# Mutating a nanobody against a DUF218 protein

The target is a DUF218 domain-containing protein from Candidatus Niyogibacteria. The site is a mostly helical surface, where charged side chains lie alongside hydrophobic ones.

Target sequence: MKSSEAVAVLGGSLVKKDGKWRTTNFDEGDNFGVQGDRIRVIAASLLYKKKKTKIIALGGRGQLENIPDSPPVSEIIKDELVELGVNTEDVFCEKKSGNTFRQLVELGKIVNKEKLKKVVLITNEWHFPRVRAMLEYNPVLTKQFFGCKILFTNAESILLKYDSEKWRKVIEVAHESDAMKKRIARESAGVKQIKEGTYNYGN

Starting nanobody sequence: DVQLQASGGGSVQAGGSLRLSCVASQNIDIFYLMGWYRQVPGSQRERVALITGTLIIYAGSVEGRFTISRDNAKNSIYLQMNNLKPEDSAVYYCRALSGGDYWGQGTQVTVSS

The predicted pose of the binder on its target:
């Protein structure tokens, strides 16, 4: 019997170090500020250890599609989850999406196809205001998630609950960083545009 | 363009209590984080307490003694400071972060032995 619940991990970005692709640490930001999507993966693995459930890793190649050997973000998320002890058969990779909005559209398709009643949605705390705004204000998303409860679960809270000694300092430093200030300015502008109906959802 | 007005500072004996207030000129729901920082002359400004949508973070030196809280209806955050020590003496600043990074003018806290 299929579970009506899943954990969904929103894809962020990747860094290539020593020939290997991986998710980013907080200090591996871009021109728009902080990243730190590695903690999304760790948070999902911690929840999985508490209650084994299906995990949906979201994200295609996105802005990296012009780099010949770049992988879909979701495949790297899956690889890292498996390294952390998640069974490979419990992770599904969504590989079509190129941005946050498209990740949510593809998640909505999976929710409806699999008849999910509850999704634990994991991303960074800095990302959630824009994600919430999309789900509230975009009519396609509102329709797709009708009848499905979304639990907005920031990765920071999970790490602080289950592994605070390791992660509290890293999270504190990130919140006070210039990179976070830059990211929040951009995220806040996006939220305003979504609420005003001027947001470019892109392809 | 956001104005933050901090108040509630003053002089107290060690062991005493104070409550700082910071009133924003706009609805505080728009801020990613708000918090309290303090500075002693000649030192860097240091984080005392931060509050976000779901996280509350304290400096180790104040945890258990200080409590940050938020009242959205009054566009305010507060810092309840209990069991004050001379080393808590500083100018306390409130901060709010959204599209901009906003700081209040500060309020002096002086704790005498």
């Amino acid at each position: 019997m299929k579970s009506s619940e899943a954990v969904a991990v929103l894809g962020g970005s990747l860094v290539k170090k020593d020939g290997k692709w991986r998710t980013t640490n907080f200090d591996e930001g871009d021109n728009f500020g902080v990243q730190g999507d590695r903690i999304r993966v760790i948070a999902a693995s911690l929840l999985y250890k508490k209650k084994k459930t299906k995990i949906i890793a979201l994200g295609g190649r996105g802005q990296l599609e012009n780099i010949p050997d770049s992988p879909p973000v979701s495949e790297i998320i899956k690889d890292e989850l498996v390294e952390l002890g998640v069974n490979t058969e419990d992770v599904f990779c969504e590989k079509k999406s190129g941005n946050t909005f498209r990740q949510l559209v593809e998640l909505g398709k999976i929710v409806n196809k699999e008849k999910l009643k509850k999704v634990v949605l994991i991303t960074n705390e800095w990302h959630f205001p824009r994600v919430r705004a999309m789900l509230e204000y975009n009519p396609v998303l509102t329709k797709q998630f009708f009848g499905c409860k979304i639990l907005f679960t920031n990765a920071e809270s999970i790490l602080l609950k289950y592994d605070s000694e390791k992660w509290r300092k890293v999270i504190e430093v990130a919140h006070e960083s210039d990179a976070m200030k830059k990211r929040i300015a951009r995220e806040s502008a996006g939220v305003k545009q979504i609420k005003e109906g001027t947001y470019n959802y892109g392809n | 363009d956001v104005q933050l007005q901090a108040s509630g500072g003053g002089s107290v004996q060690a062991g005493g209590s104070l409550r700082l207030s910071c009133v924003a000129s706009q609805n505080i729901d728009i801020f990613y984080l708000m918090g309290w920082y303090r500075q002693v002359p000649g030192s860097q400004r240091e984080r005392v307490a931060l509050i976000t949508g779901t996280l509350i973070i304290y400096a180790g030196s104040v945890e258990g003694r200080f409590t940050i809280s938020r009242d959205n209806a009054k566009n305010s955050i507060y810092l309840q400071m209990n069991n004050l020590k001379p080393e808590d003496s500083a100018v306390y600043y409130c901060r709010a972060l959204s599209g901009g990074d906003y700081w209040g003018q500060g309020t002096q806290v002086t704790v005498s032995s």

Every structure and change in binding described here is a computational prediction, with no experimental observation behind it. Residues are numbered sequentially along each chain, not by an antibody scheme.

At the start, all three of the nanobody's binding loops meet the target. In CDR1, Y32 lies against a patch that includes target H175, M180 and I184. In CDR2, T52 and T54 hydrogen-bond to target E125 and N154 respectively, while CDR3 reaches target K181. Framework residue R47 adds salt bridges to target E172 and E176.

Each candidate makes one mutation in the reference, the best nanobody so far, and is compared with it.

## L97I

L97I gives a better predicted binder and becomes the reference. The original CDR3 leucine rests against target K181 and I184, whereas isoleucine keeps only K181. Elsewhere, binder L33, Y37 and I57 gain contact with target H175, E176 and L160 respectively. Moving the side chain's branch closer to the backbone may let the rest of the nanobody settle more snugly.

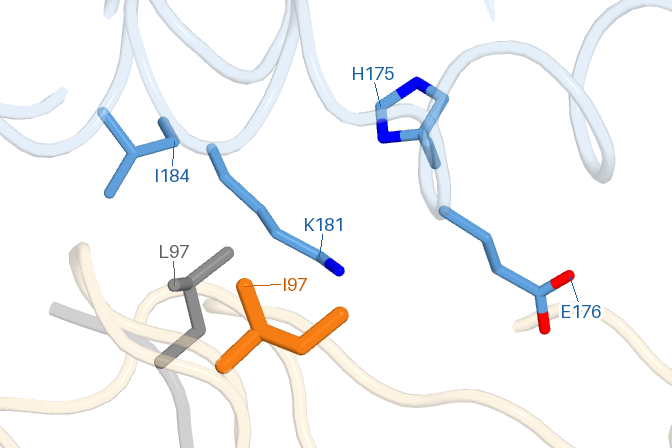
L97I with target H175, E176, K181 and I184, showing the old side chain in gray, the new one in orange and target residues in blue. Here and below, any dashes link polar atoms that lie close in one sampled model; only those that persist from model to model count as bonds in the text.

## L33Y

With L33Y, the nanobody is predicted to bind far worse. Leucine at this CDR1 position sits against target H175, but the tyrosine variant cannot be placed reliably on the target. A large, rigid ring probably needs more room than is available here. L33 stays.

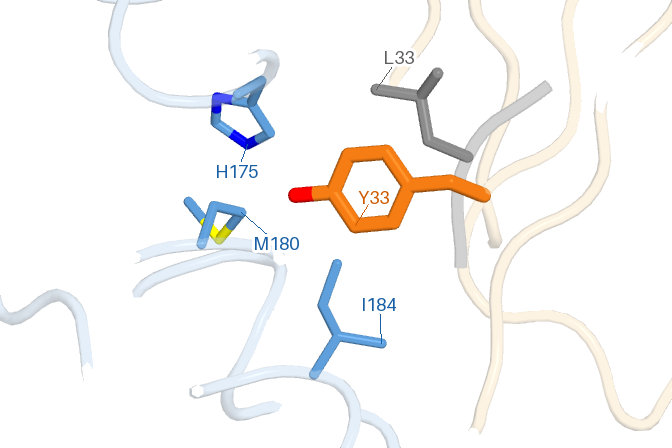
L33Y with target H175, M180 and I184.

## S98G

S98G outperforms the reference in silico and is carried forward. The CDR3 serine only grazes target K181, I184 and A185, and glycine makes no lasting contact. Binder Y32 also stops packing against target H175. These contacts do not explain the gain, though glycine's flexibility might ease the loop into a more comfortable shape.

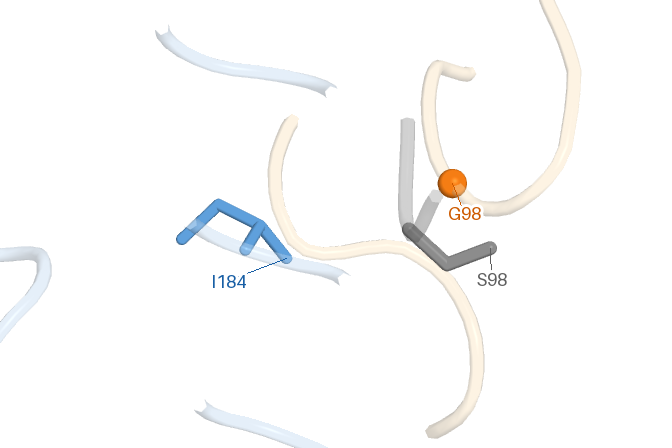
S98G with target I184.

## G99L

The G99L candidate is a poorer predicted binder, so glycine remains. This CDR3 position has no consistent contact in the reference, and leucine merely brushes target A185. Binder I57 gains target R168, while binder L55 loses target H175. The mutation may sacrifice loop flexibility for a hydrophobic side chain that finds little to cover.

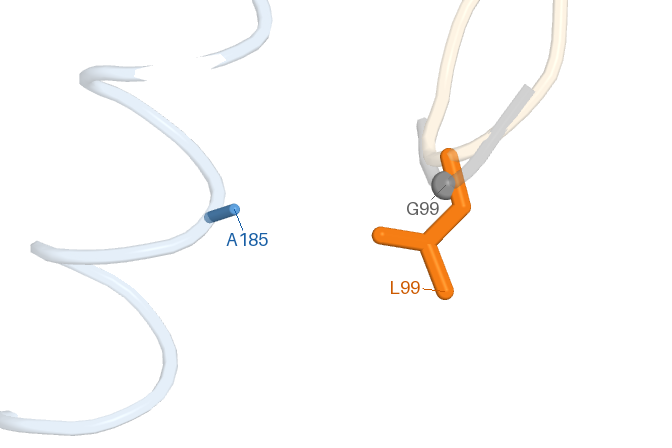
G99L with target A185.

## T54Y

T54Y is predicted to bind about as well as the reference and is not adopted. The CDR2 threonine's side chain hydrogen-bonds to target E125 and N154. Tyrosine keeps a backbone bond to E125 but trades the side-chain bonds for packing against target E125, F128 and P129. At target K181, a backbone hydrogen bond from binder Y32 appears and the salt bridge from binder D101 disappears. The gains and losses seem to cancel.

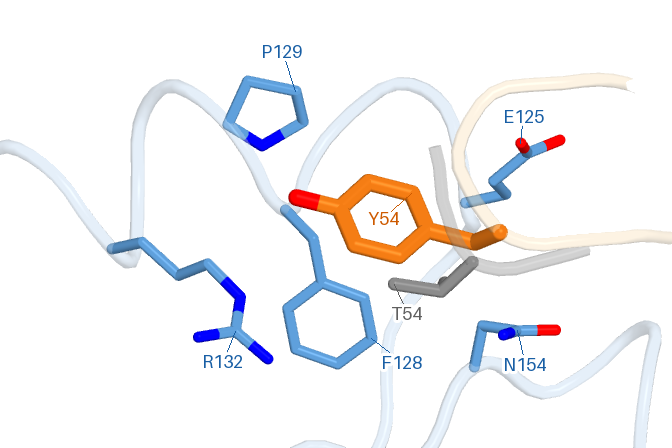
T54Y with target E125, F128, P129, R132 and N154.

## I57P

I57P underperforms by a wide margin in silico and is discarded. Isoleucine in this part of CDR2 lies against target L160 and E172; with proline, no dependable binding arrangement emerges. Proline restricts the backbone and lacks an amide hydrogen, so it may distort the local structure as well as remove useful packing.

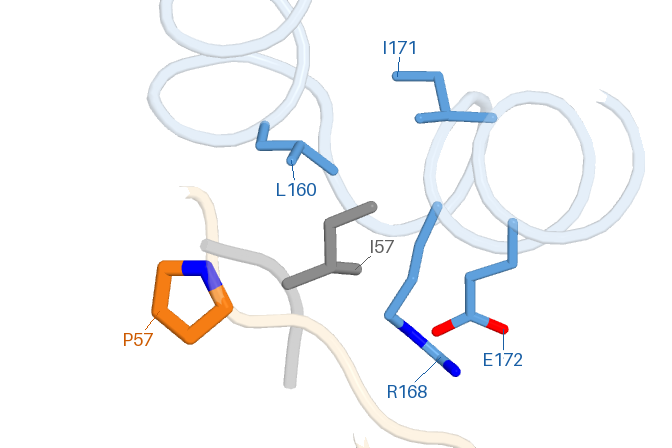
I57P with target L160, R168, I171 and E172.

## Y32R

Y32R makes a far poorer predicted binder. The CDR1 tyrosine does two jobs, hydrogen-bonding to the backbone of target H175 and nestling against target M180, K181 and I184. The arginine variant has no convincing position on the target. A flexible, positive side chain is probably a poor substitute for a ring on this largely hydrophobic patch, especially beside a lysine. Y32 is kept.

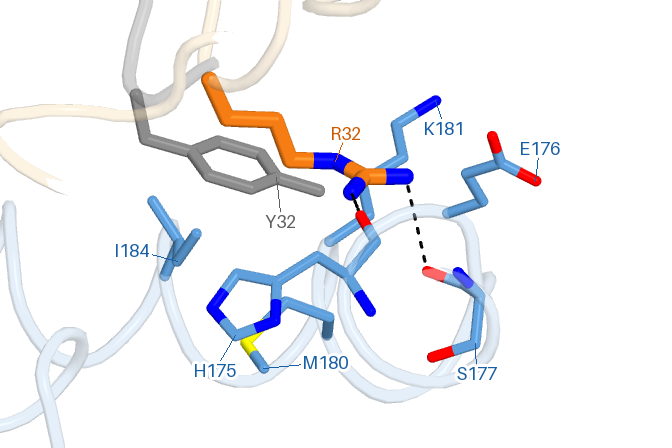
Y32R with target H175, E176, S177, M180, K181 and I184.

## L50I

The L50I candidate is predicted to bind worse and is set aside. Both side chains touch target E176 from CDR2, so the differences lie with their neighbours. Binder Y37 loses its hydrogen bond and packing with target E176, and binder L33 loses target H175. Binder Y32 gains contact with target E125, W126 and H175, apparently without making up the difference. The same swap that helps at position 97 has a cost here.

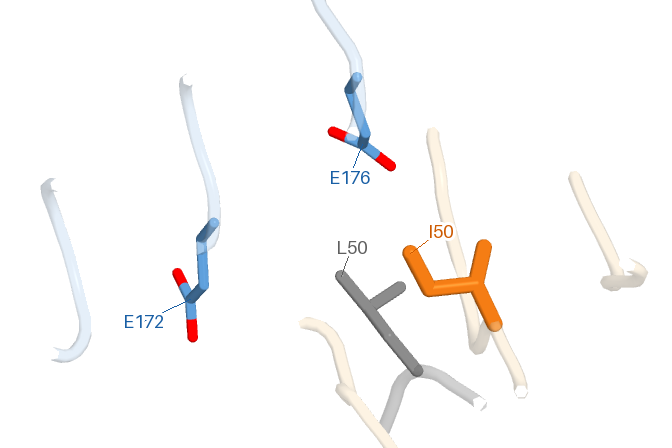
L50I with target E172 and E176.

## L55K

In silico, L55K underperforms severely, and leucine stays. This CDR2 residue fits against target E125, E156, S157 and H175. Lysine might look attractive near those glutamates, yet the variant yields no trustworthy complex. The spot probably needs leucine's compact, nonpolar shape, and partly burying a charge can cost more than nearby opposite charges repay.

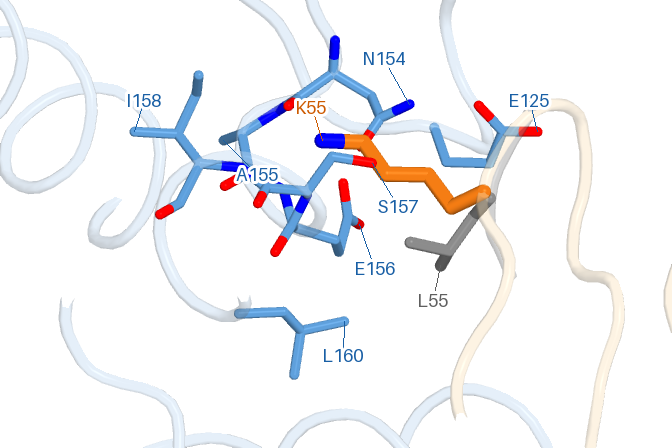
L55K, with the variant laid onto the earlier design's pose, beside target E125, N154, A155, E156, S157, I158 and L160.

## G53L

G53L produces a far better predicted binder, which takes over as the reference. The CDR2 glycine offers only a backbone hydrogen bond to target E125. Leucine preserves it and adds side-chain packing on the same residue, a reminder that glutamate has a nonpolar stem beneath its charge.

Binder T52 and T54 gain packing against target H175 and E125 respectively, and binder Y32 bonds to the backbone of target K181. Binder R95 is also no longer close to the like charge of K181. Although binder Y37 and L55 each lose some packing, the added bulk appears to seat the interface better overall.

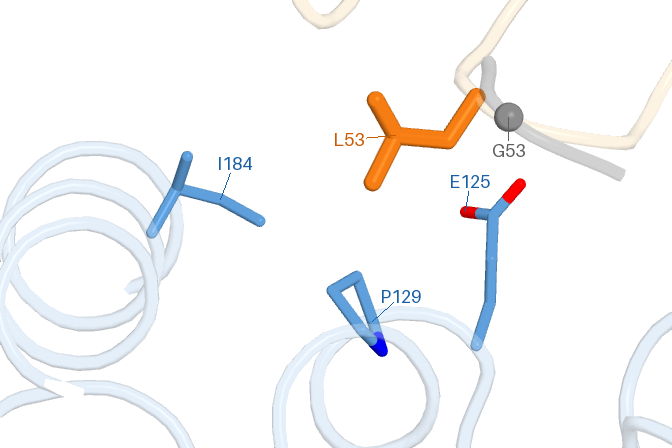
G53L with target E125, P129 and I184.

## T54E

With T54E, the nanobody is predicted to bind better, and the mutation joins the reference. Glutamate gives up threonine's side-chain hydrogen bond to target E125, but retains the backbone bond and packing there, along with a hydrogen bond to target N154. It also forms a salt bridge with target R132. That charge pairing, which neither threonine nor tyrosine offers, is the likely source of the gain.

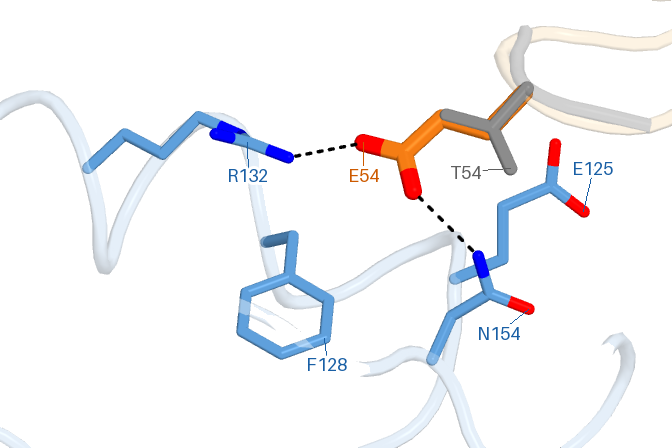
T54E with target E125, F128, R132 and N154.

## L33V

L33V underperforms the reference in silico and is dropped. Valine touches target H175 as leucine does, but neighbouring binder Y32 loses its hydrogen bond to the H175 backbone. Together with the tyrosine result, this suggests that position 33 is sensitive to size and shape, with leucine helping to hold Y32 in place.

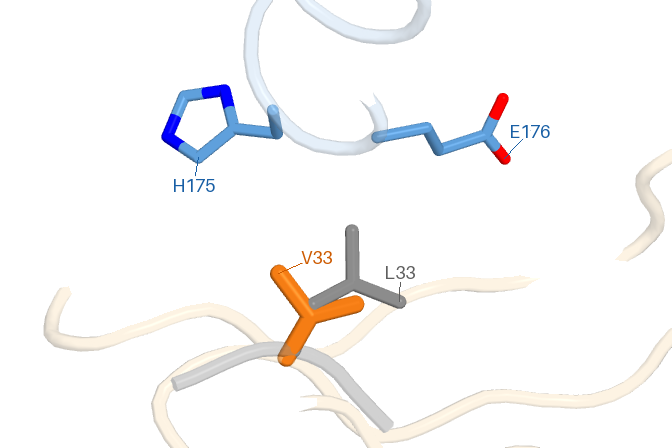
L33V with target H175 and E176.

## L50Y

L50Y performs on a par with the reference in silico, so leucine is retained. In the current reference, L50 rests on target E172. Tyrosine keeps that contact and adds packing and a hydrogen bond with target H175. Binder Y37, L53 and I97 gain contacts too, but binder L55 loses target L160 and binder I57 loses target R168. The ring seems to fit at some expense to the rest of CDR2.

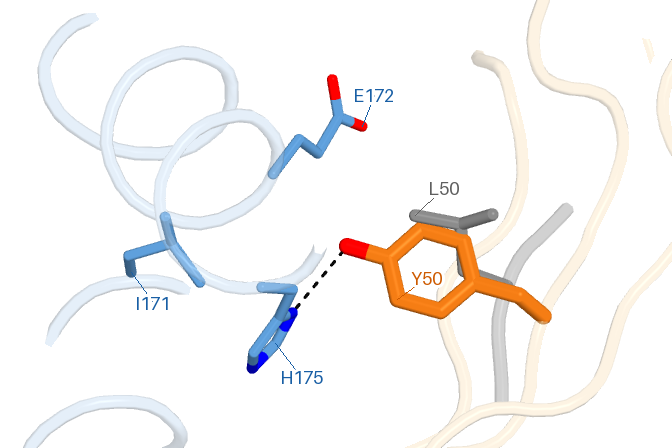
L50Y with target I171, E172 and H175.

## E54P

The E54P candidate is predicted to bind far worse and goes no further. Glutamate ties CDR2 to target E125, R132 and N154, whereas the proline variant cannot be docked with any certainty. Proline removes the charge and cannot donate a backbone hydrogen bond. It may therefore break the backbone link to E125 that threonine, tyrosine and glutamate all maintain.

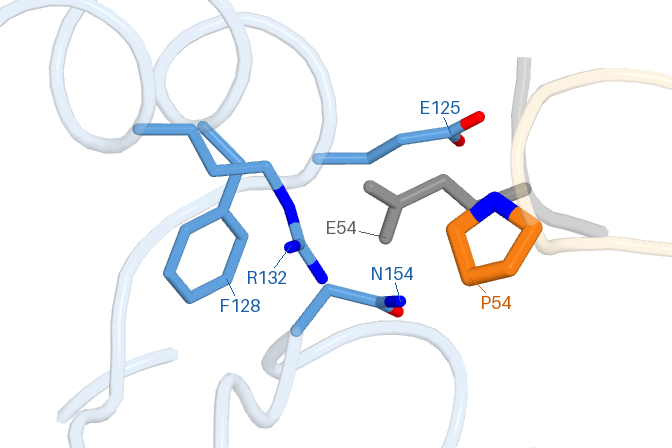
E54P with target E125, F128, R132 and N154.

## R95N

R95N is a much poorer predicted binder, leaving the reference unchanged. The CDR3 arginine forms a salt bridge with target E176, while asparagine finds no stable partner and the nanobody shifts on the target. Binder Y32 loses its hydrogen bonds to the backbones of target H175 and K181, plus its contact with target M180. New packing by binder L33, I57 and I97 does not compensate, which suggests that the salt bridge helps orient the whole nanobody.

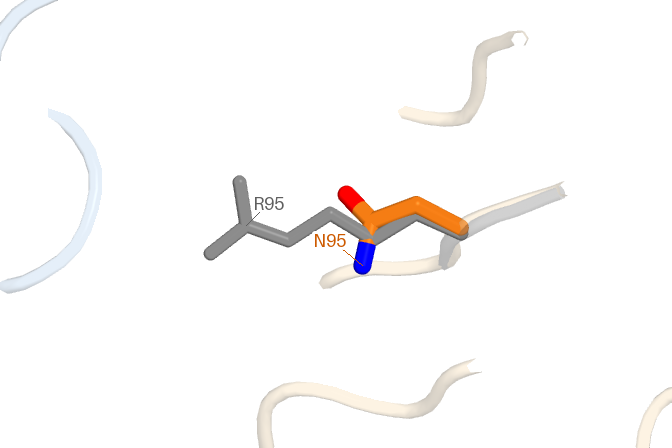
R95N, with the old binder laid onto the new pose and no target residue close enough to be drawn.

## L50Q

With L50Q, the nanobody is predicted to bind worse, so L50 stays. Glutamine keeps leucine's packing on target E172 and adds hydrogen bonds to that residue's backbone and to target H175 and E176. However, binder R47 loses its salt bridge with E172. The new bonds may not repay that loss and the cost of stripping water from a polar side chain.

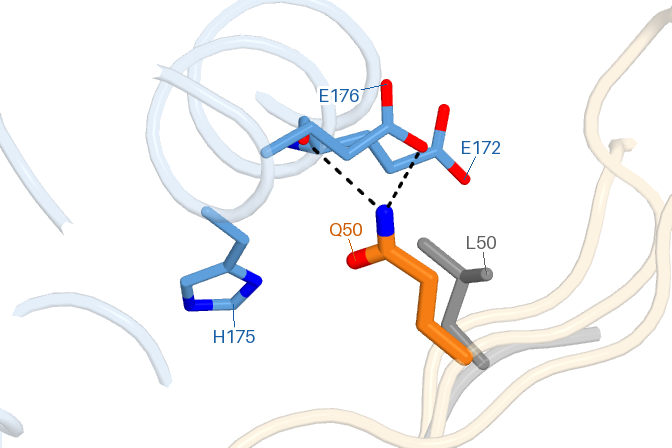
L50Q with target E172, H175 and E176.

## L97I+S98G+G53L+T54E

The best design overall carries L97I+S98G+G53L+T54E. It is a far better predicted binder than the starting nanobody, and its interface is modelled with confidence.

Final sequence: DVQLQASGGGSVQAGGSLRLSCVASQNIDIFYLMGWYRQVPGSQRERVALITLELIIYAGSVEGRFTISRDNAKNSIYLQMNNLKPEDSAVYYCRAIGGGDYWGQGTQVTVSS

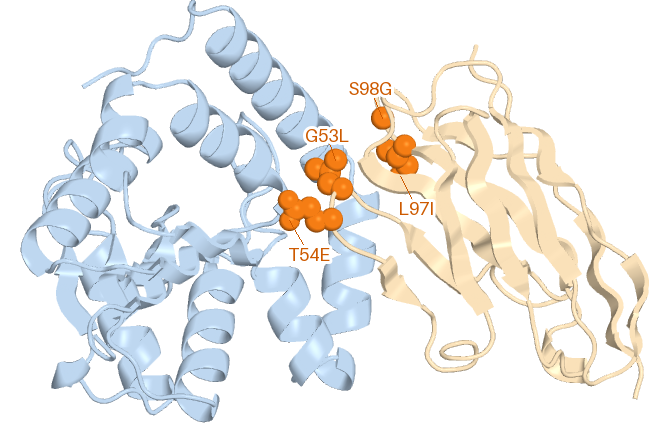
The whole final complex, with the target in pale blue, the binder in pale orange and side chains that differ from the start as orange spheres.

## What this target wants from a binder

The predictions favor a CDR2 that holds target E125 through backbone hydrogen bonds from positions 53 and 54, supported by binder T52. Leucine at 53 adds packing, and glutamate at 54 pairs with target R132 while bonding to target N154. Hydrophobic L55 and I57 extend the binder's contact across target L160.

In CDR1, they favor tyrosine at 32 against target M180, K181 and I184, with leucine at 33 against target H175. The target's acidic E172 and E176 suit the binder's positive R47 and R95, alongside a hydrogen bond from Y37 and packing from leucine at 50, where tyrosine is tolerated. Isoleucine at 97 and glycines at 98 and 99 are preferred, though none makes steady contact in the final complex.

The predictions argue against proline at binder positions 54 and 57, positive side chains at 32 and 55, tyrosine or valine at 33, isoleucine or glutamine at 50, and giving up the salt bridge at 95. Extra contacts look most useful when they leave the existing anchors in place.